The starting design was a 65-residue minibinder that laid three helices and adjoining loops against a mostly helical face of its target, a response regulator from Rhizobiaceae.

Target sequence: MNLPPEGGGPLSNLSALILEDAFLIAYEAEQALLELGANSVVIFQDLVEAVEAINRSDRFDLAVLDLSLSDGNSIEFAKTIKARGIPFVFTSGYAKPEEVATEFPDVPYLEKPYHFDRLKQVIQDLLKNR

Starting design: MKKLFIPEEERKKMSKEEKEELAKAIADQGFKEYEEAVDIGYIGYDFENFLELLSRVIKRILNIN

Structure prediction before any mutation:
């Protein structure tokens, strides 16, 4: 049976972090997470703000991490997310770099452009294995 | 310039006029960013995919369909 994307979905009562500097992509990701039932979705457009939130002990139950941002990449932040046991997915406009394949072999890697339905599917699969 | 991503929880509190202003700003900036990407040769979106994405976001902001 297919899980409906609205109301009481698999992300019910979960907080999501999105690291994405392109606002249209951020709206796409927000839509996907809200349709899966996320309680809150917080978007950071730069690494500094995301790092500050994690250091403040803001709590997140999953993350969607753009690998390439205008001011750098998210690999070191992803290591922090991994160390805290937070499930996450990478998104990127590029083929998976060797470093990502080596350091994060089990992390889903979603190439841009993507439709929010594809992101929803990847997240649903991710959370079944948490 | 004001941040163009406004979370759904904050958007719920916006007036109709505020949502319309946000939608206009999103469209204006979205086209500027698309044109800049084309100018530098970035192939992340073709034009049809960009329009589809923009349309979905605008419809959601304005609570249409």
């Amino acid at each position: 049976m297919n899980l409906p994307p609205e109301g009481g979905g698999p992300l019910s009562n979960l907080s999501a972090l999105i690291l994405e500097d392109a606002f249209l992509i951020a709206y796409e990701a927000e839509q996907a997470l809200l349709e899966l039932g996320a309680n809150s979705v917080v978007i950071f457009q730069d690494l500094v703000e995301a790092v500050e939130a994690i250091n403040r002990s803001d709590r997140f139950d999953l993350a969607v991490l753009d690998l390439s941002l205008s001011d750098g990449n998210s690999i070191e932040f992803a290591k922090t997310i991994k160390a805290r046991g937070i499930p996450f997915v990478f998104t990127s406009g590029y083929a998976k770099p060797e470093e990502v394949a080596t350091e994060f072999p089990d992390v889903p890697y979603l190439e841009k452009p993507y439709h929010f339905d594809r992101l929803k599917q990847v997240i649903q699969d991710l959370l079944k294995n948490r | 310039m004001k941040k163009l991503f406004i979370p759904e929880e904050e958007r719920k509190k916006m007036s109709k006029e505020e949502k319309e202003e946000l939608a206009k700003a999103i469209a204006d900036q979205g086209f500027k960013e698309y044109e800049e990407a084309v100018d530098i040769g970035y192939i992340g979106y073709d034009f049809e995919n960009f329009l589809e994405l923009l349309s979905r976001v605008i419809k959601r902001i304005l609570n249409i369909n």

All structures and binding outcomes described here were computed, not measured. The binder's N-terminal loop made backbone hydrogen bonds to target Y27, and R11 in its first helix formed a salt bridge with target E30. Its second helix covered target F23, while its third set hydrophobic side chains around target L24 and paired R56 with target E28. Below, residues belong to the binder unless marked as the target's.

The first variant, F5→V with L53→F, ranked far lower than the starting design. F5 had rested against target A26, Y27, E30 and I43, and L53 against target L24 and E28. The variant could not be placed reliably, so a gap at one site or crowding at the other remained conjecture.

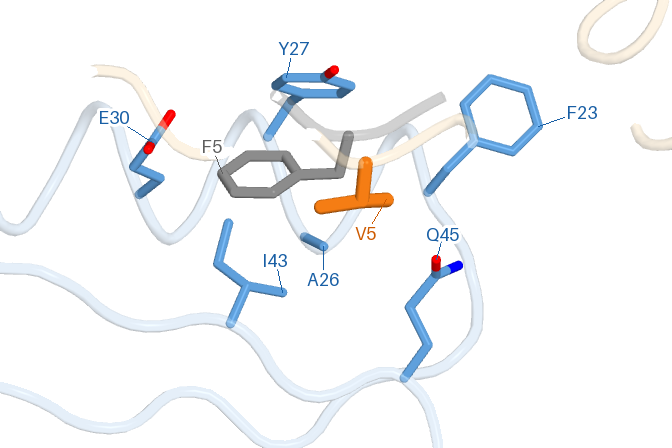
F5→V near target A26, Y27, E30 and I43, with the old side chain in gray, the new one in orange and target residues in blue. In every panel, a dashed line is a polar contact in that particular model; only those that persist from model to model count as bonds in the text.

E8→F with E9→G improved predicted binding, giving a new best design so far. Position 8 kept its backbone hydrogen bond to target E30 and its contact with target L34, while position 9 had no lasting contact in either form. Phenylalanine may have suited the leucine better, and removing negative charge near target E30 may also have helped.

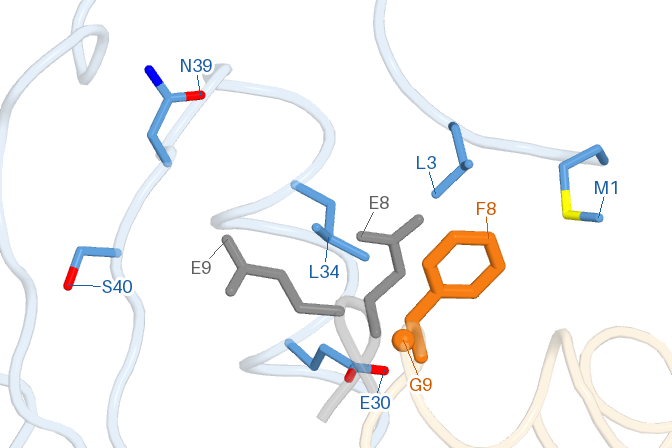
E8→F and E9→G, with target M1, L3, E30 and L34.

K24→L with L51→E ranked lower than the best design so far and was dropped. Neither position engaged the target before or after. Elsewhere, F50 gained contact with target L24, but Y45 lost target P113 and R56 lost target H115, suggesting an indirect effect on how the helices sat.

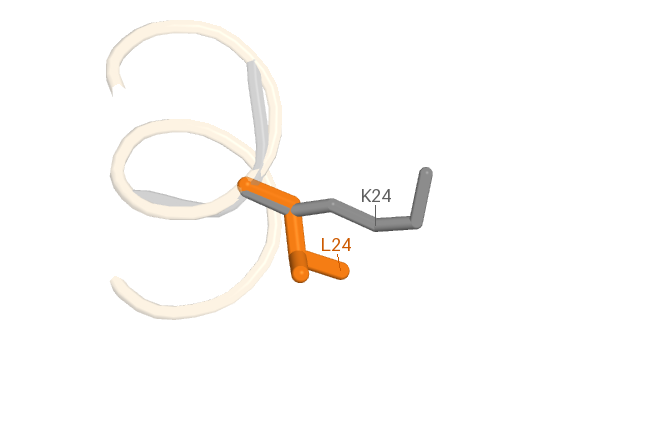
K24→L, with the old binder superposed on the new pose and no target residue near enough to draw.

F8→V with V57→Y greatly reduced predicted binding. F8 had touched target L34, and V57 had sat against target L24 and Y27 in the middle of the interface. No dependable complex emerged, but a tyrosine plausibly needed more room than that central site offered.

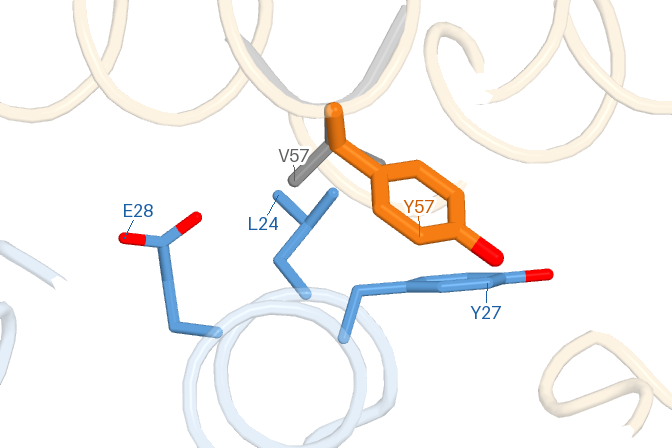
V57→Y beside target L24, Y27 and E28, with the variant superposed on the earlier pose.

R56→T with R60→Y underperformed in silico. Both arginines had formed salt bridges with target E28. T56 only grazed that residue, while Y60 lay against target Y27, E30 and Q31 and hydrogen-bonded to the E30. The backbone bond from F8 to target E30 also disappeared. Leaving target E28 without these positive partners may have outweighed the tyrosine's new contacts.

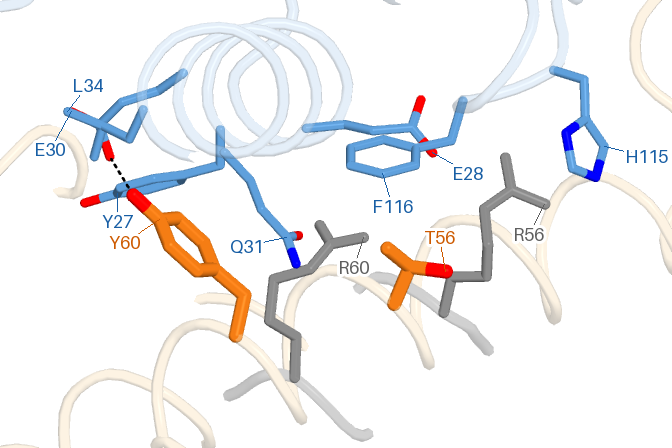
R60→Y and R56→T, with target Y27, E28, E30, Q31 and H115.

L22→Y with Q29→K was predicted to impair binding severely. Local contacts changed little: position 22 stayed at the fringe, and position 29 still met target F23. However, L4 and I6 lost their backbone hydrogen bonds to target Y27, so a disturbed N-terminal loop was a possible cause.

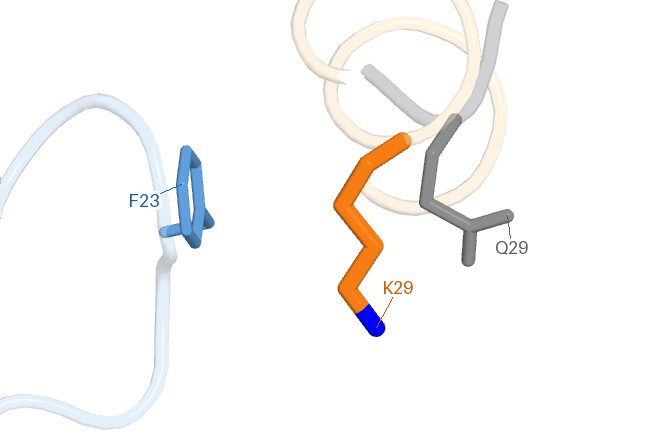
Q29→K beside target F23, with the old binder superposed on the new pose.

The variant combining R11→K, Q29→F and Y45→L ranked far lower. R11 had both lain against target Y27 and paired with target E30, Q29 had met target F23, and Y45 had met target P113. Lysine keeps the charge but lacks arginine's flat guanidinium group, which may have mattered, although the pose was too uncertain to tell.

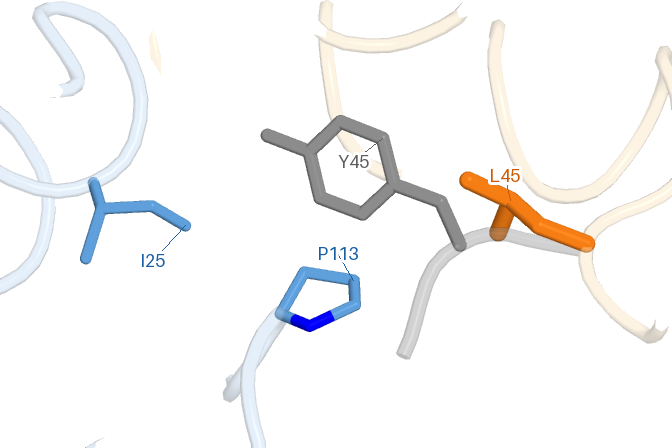
Y45→L near target I25 and P113, with the variant overlaid on the earlier pose.

Predicted binding fell sharply with I26→Y and I43→Y. Y26 still contacted target F23 and Y27, and position 43 remained marginal near target G93. The backbone hydrogen bonds of L4, I6 and F8 to the target were lost, suggesting that the larger ring at position 26 displaced the N-terminal segment.

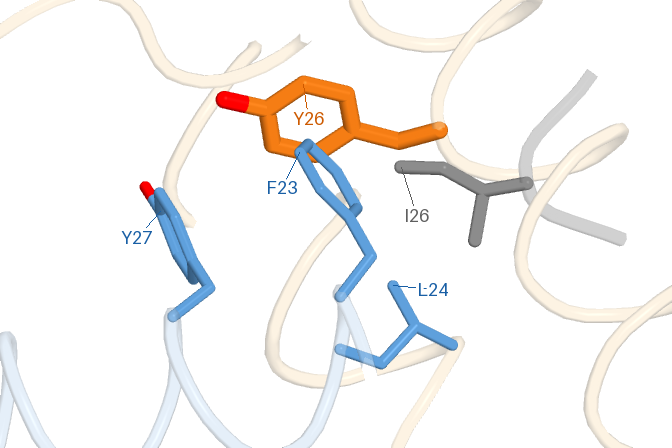
I26→Y, with target F23, L24 and Y27.

L22→V with Y45→G also ranked far lower. Position 22 skimmed target Y27 as before, but glycine gave up the tyrosine's contact with target P113, and R60 lost its hydrogen bond to target Q31. Removing a ring that lay on proline, and loosening the loop, could have contributed.

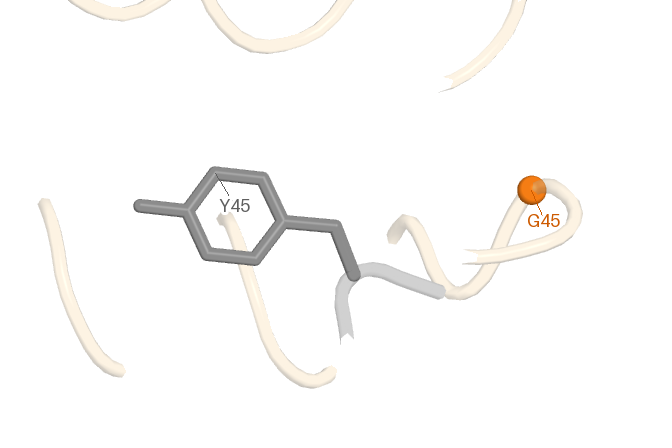
Y45→G, with the old binder overlaid on the new pose and no target residue within drawing range.

I40→E with N49→Q outperformed the best design so far in silico, and both replacements were carried forward. E40 came within reach of target Y94, where isoleucine had made no stable contact. The longer glutamine turned a glancing contact with target P113 into a fuller one, and F50 gained contact with target L24. Either replacement could have accounted for the gain.

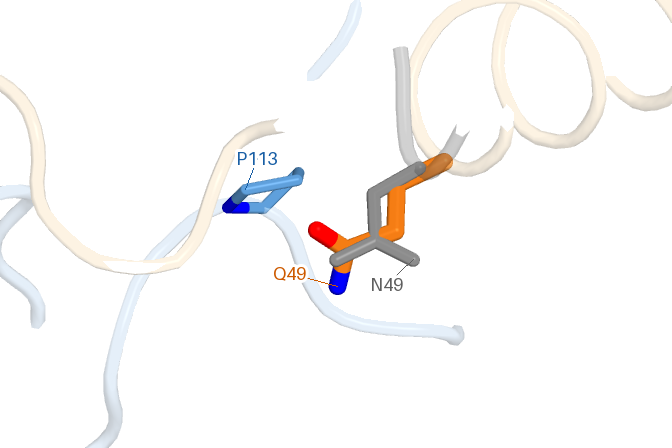
N49→Q beside target P113.

Together, F5→I, G41→L and R60→Y improved predicted binding and became the best design so far. I5 kept target Y27 and I43 while exchanging target A26 and E30 for target F23 and Q45. L41 reached target D21 and A22, whereas glycine had only brushed target G93 and Y94. Its loop rearranged, with D39 meeting target S70 and Y42 moving to target A22 and L24.

Y60 again traded the salt bridge with target E28 for ring contacts and a hydrogen bond to target E30, and F8 again lost its backbone bond. Because R60→Y had ranked lower alongside R56→T, keeping R56 may have made that trade affordable, though no single replacement could be credited.

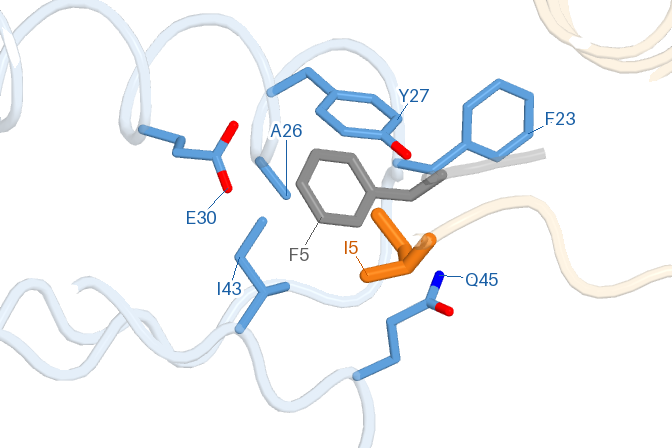
F5→I, with target F23, A26, Y27, E30, I43 and Q45.

A variant with L4→N, I5→T and E40→M underperformed by a wide margin in silico. L4 and I5 had both covered target F23, and E40 had by now formed a hydrogen bond to target Y94. The binder found no well-defined position, perhaps because polar groups replaced hydrophobic cover while methionine removed the carboxylate.

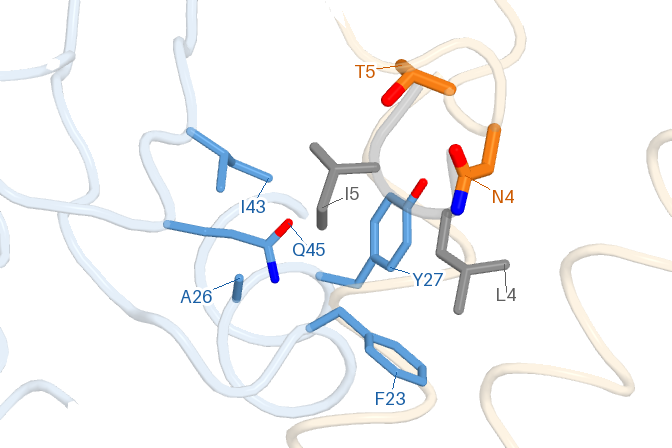
I5→T and L4→N near target F23, Y27, I43 and Q45, with the variant superposed on the earlier pose.

L4→F with I43→A left predicted binding essentially unchanged and was not adopted. F4 preserved the contact with target F23 and the backbone bond to target Y27. A43 largely withdrew from target G93 and Y94, while I26 gained target L24. Both positions appeared tolerant, unless opposing effects cancelled.

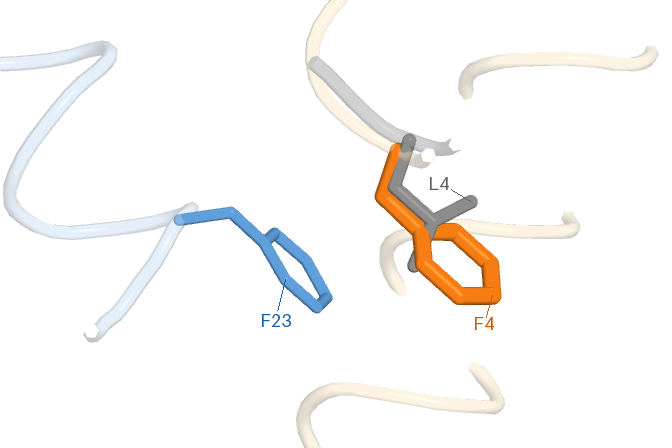
L4→F beside target F23.

R11→Y with E40→G strongly reduced predicted binding. Y11 still lay against target Y27 but could not form the salt bridge with target E30, and G40 lost the hydrogen bond to target Y94. L4 and I5 also lost their hold on target Y27. Packing alone seemed a poor substitute for these polar links.

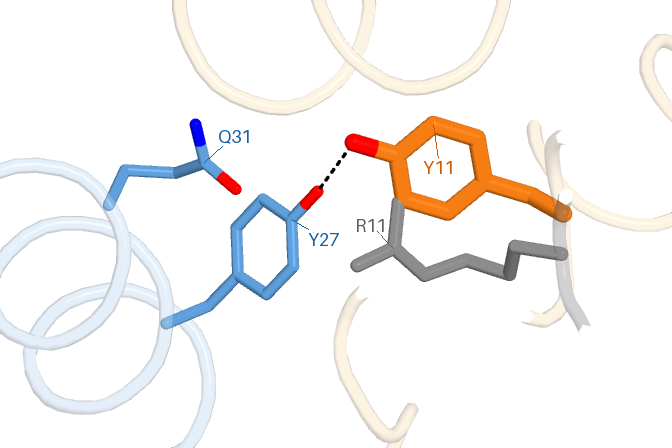
R11→Y near target Y27 and Q31, with the old binder superposed on the new pose.

I26→M with E40→D ranked far below the best design so far. Methionine retained target F23 and Y27, but aspartate made no bond to target Y94. The binder shifted, separating D39 from target S70 and L41 from target D21 and A22. Glutamate's extra length may have secured this loop, although methionine could also have driven the shift.

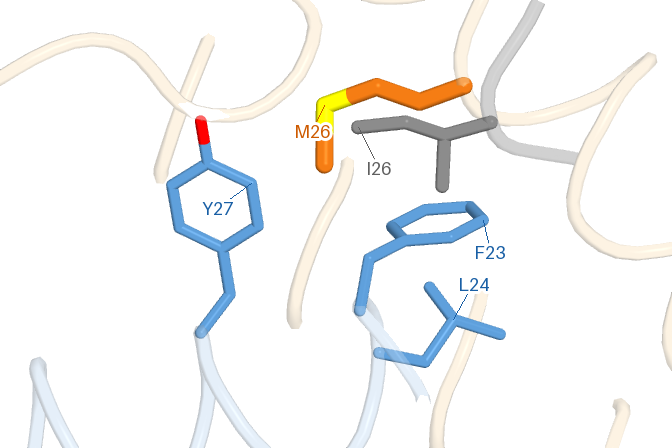
I26→M, with target F23, L24 and Y27.

F50→V with Y60→F was predicted to impair binding greatly. The smaller V50 scarcely reached target L24. Lacking the hydroxyl, F60 lost the hydrogen bond to target E30 and moved from target Y27 toward target M1 and L34. The bond between E40 and target Y94 went too. Both thinner hydrophobic cover and lost polar anchoring were plausible causes.

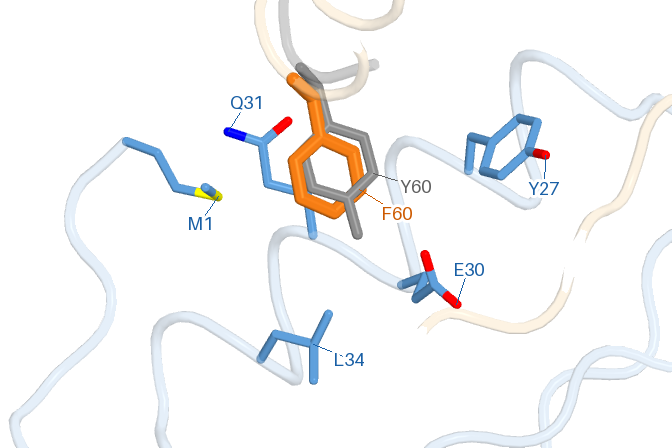
Y60→F, with target M1, Y27, E30, Q31 and L34.

The combination of G44→T, Y45→I and V57→I ranked far lower. G44 had been near target P113, Y45 had touched target I25 and P113, and V57 had fitted among target L24, Y27 and E28. Without a trustworthy pose, restricted loop geometry, loss of the ring and central crowding could not be told apart.

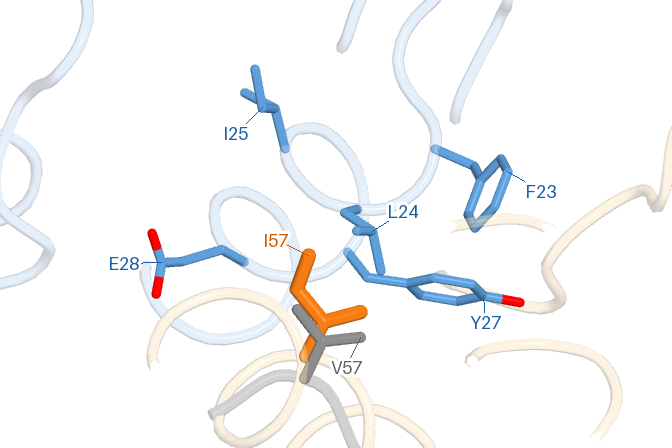
V57→I near target L24, Y27 and E28, with the variant overlaid on the earlier pose.

With I6→P, I26→T and L41→Q, predicted binding was much reduced. Proline, which has no backbone NH, lost the hydrogen bond from position 6 to target Y27. T26 kept target F23 and Y27, and Q41 kept target A22 while bonding to the backbone of target D21. That new bond apparently did not offset the lost one and the reduced hydrophobic surface.

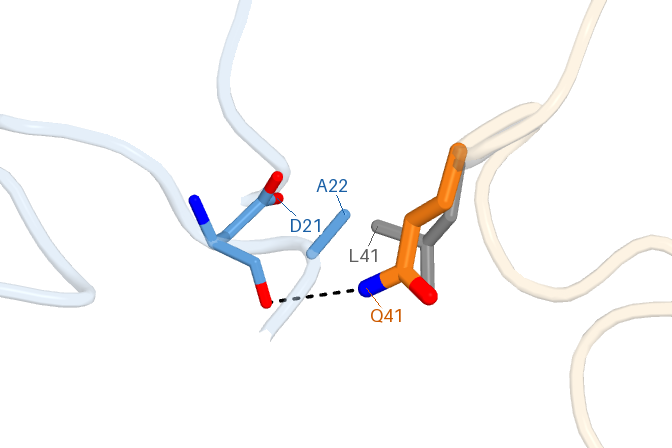
L41→Q beside target D21 and A22.

I26→N with E33→R underperformed heavily in silico. I26 had contacted target F23 and Y27, and E33 had flanked target F23. The variant's placement was unresolved, but a polar amide would be expected to suit those aromatic rings poorly.

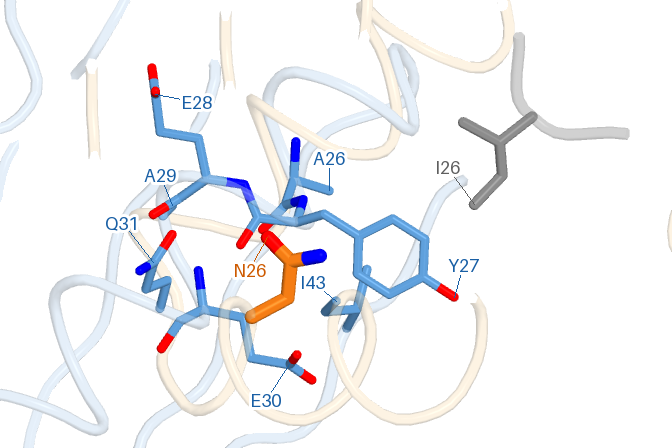
I26→N with target A26, Y27, E28 and E30, the variant being superposed on the earlier pose.

The best design overall carried F5→I, E8→F, E9→G, I40→E, G41→L, N49→Q and R60→Y. It ranked far higher than the starting design, and its interface was predicted with confidence.

Final design: MKKLIIPFGERKKMSKEEKEELAKAIADQGFKEYEEAVDELYIGYDFEQFLELLSRVIKYILNIN

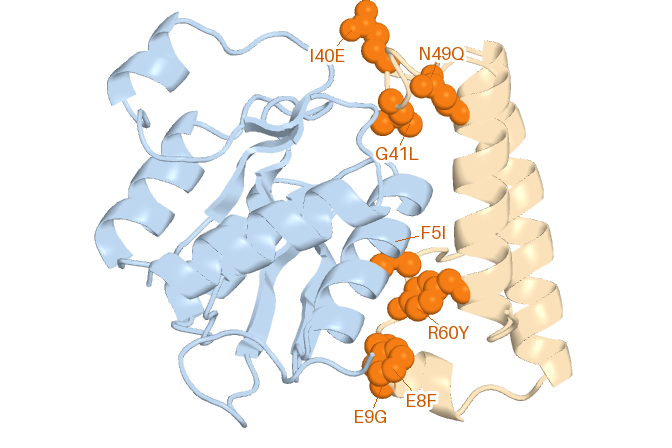
The final complex, with the target in pale blue, the binder in pale orange and side chains that differ from the start as orange spheres.

The predictions favored closely fitted hydrophobic cover over target F23, L24 and Y27, supplied by binder L4, I5, I26, F50, L53, L54, V57 and I61, with backbone hydrogen bonds from positions 4 and 6 to target Y27. Around this core, they favored arginines at 11 and 56 for target E30 and E28, and a tyrosine at 60 whose hydroxyl could reach target E30. At the edges, the preferred design placed phenylalanine at 8 against target L34, glutamate at 40 by target Y94, leucine at 41 against target D21 and A22, and Y45 and Q49 against target P113.

Because replacements always came in groups, individual preferences remained inferences. With that limit, the predictions argued against exchanging I26 for aromatic, flexible or polar residues, enlarging V57, shrinking positions 5 or 50, removing the ring at 45, placing proline at 6, or stripping target E28 and E30 of their positive partners.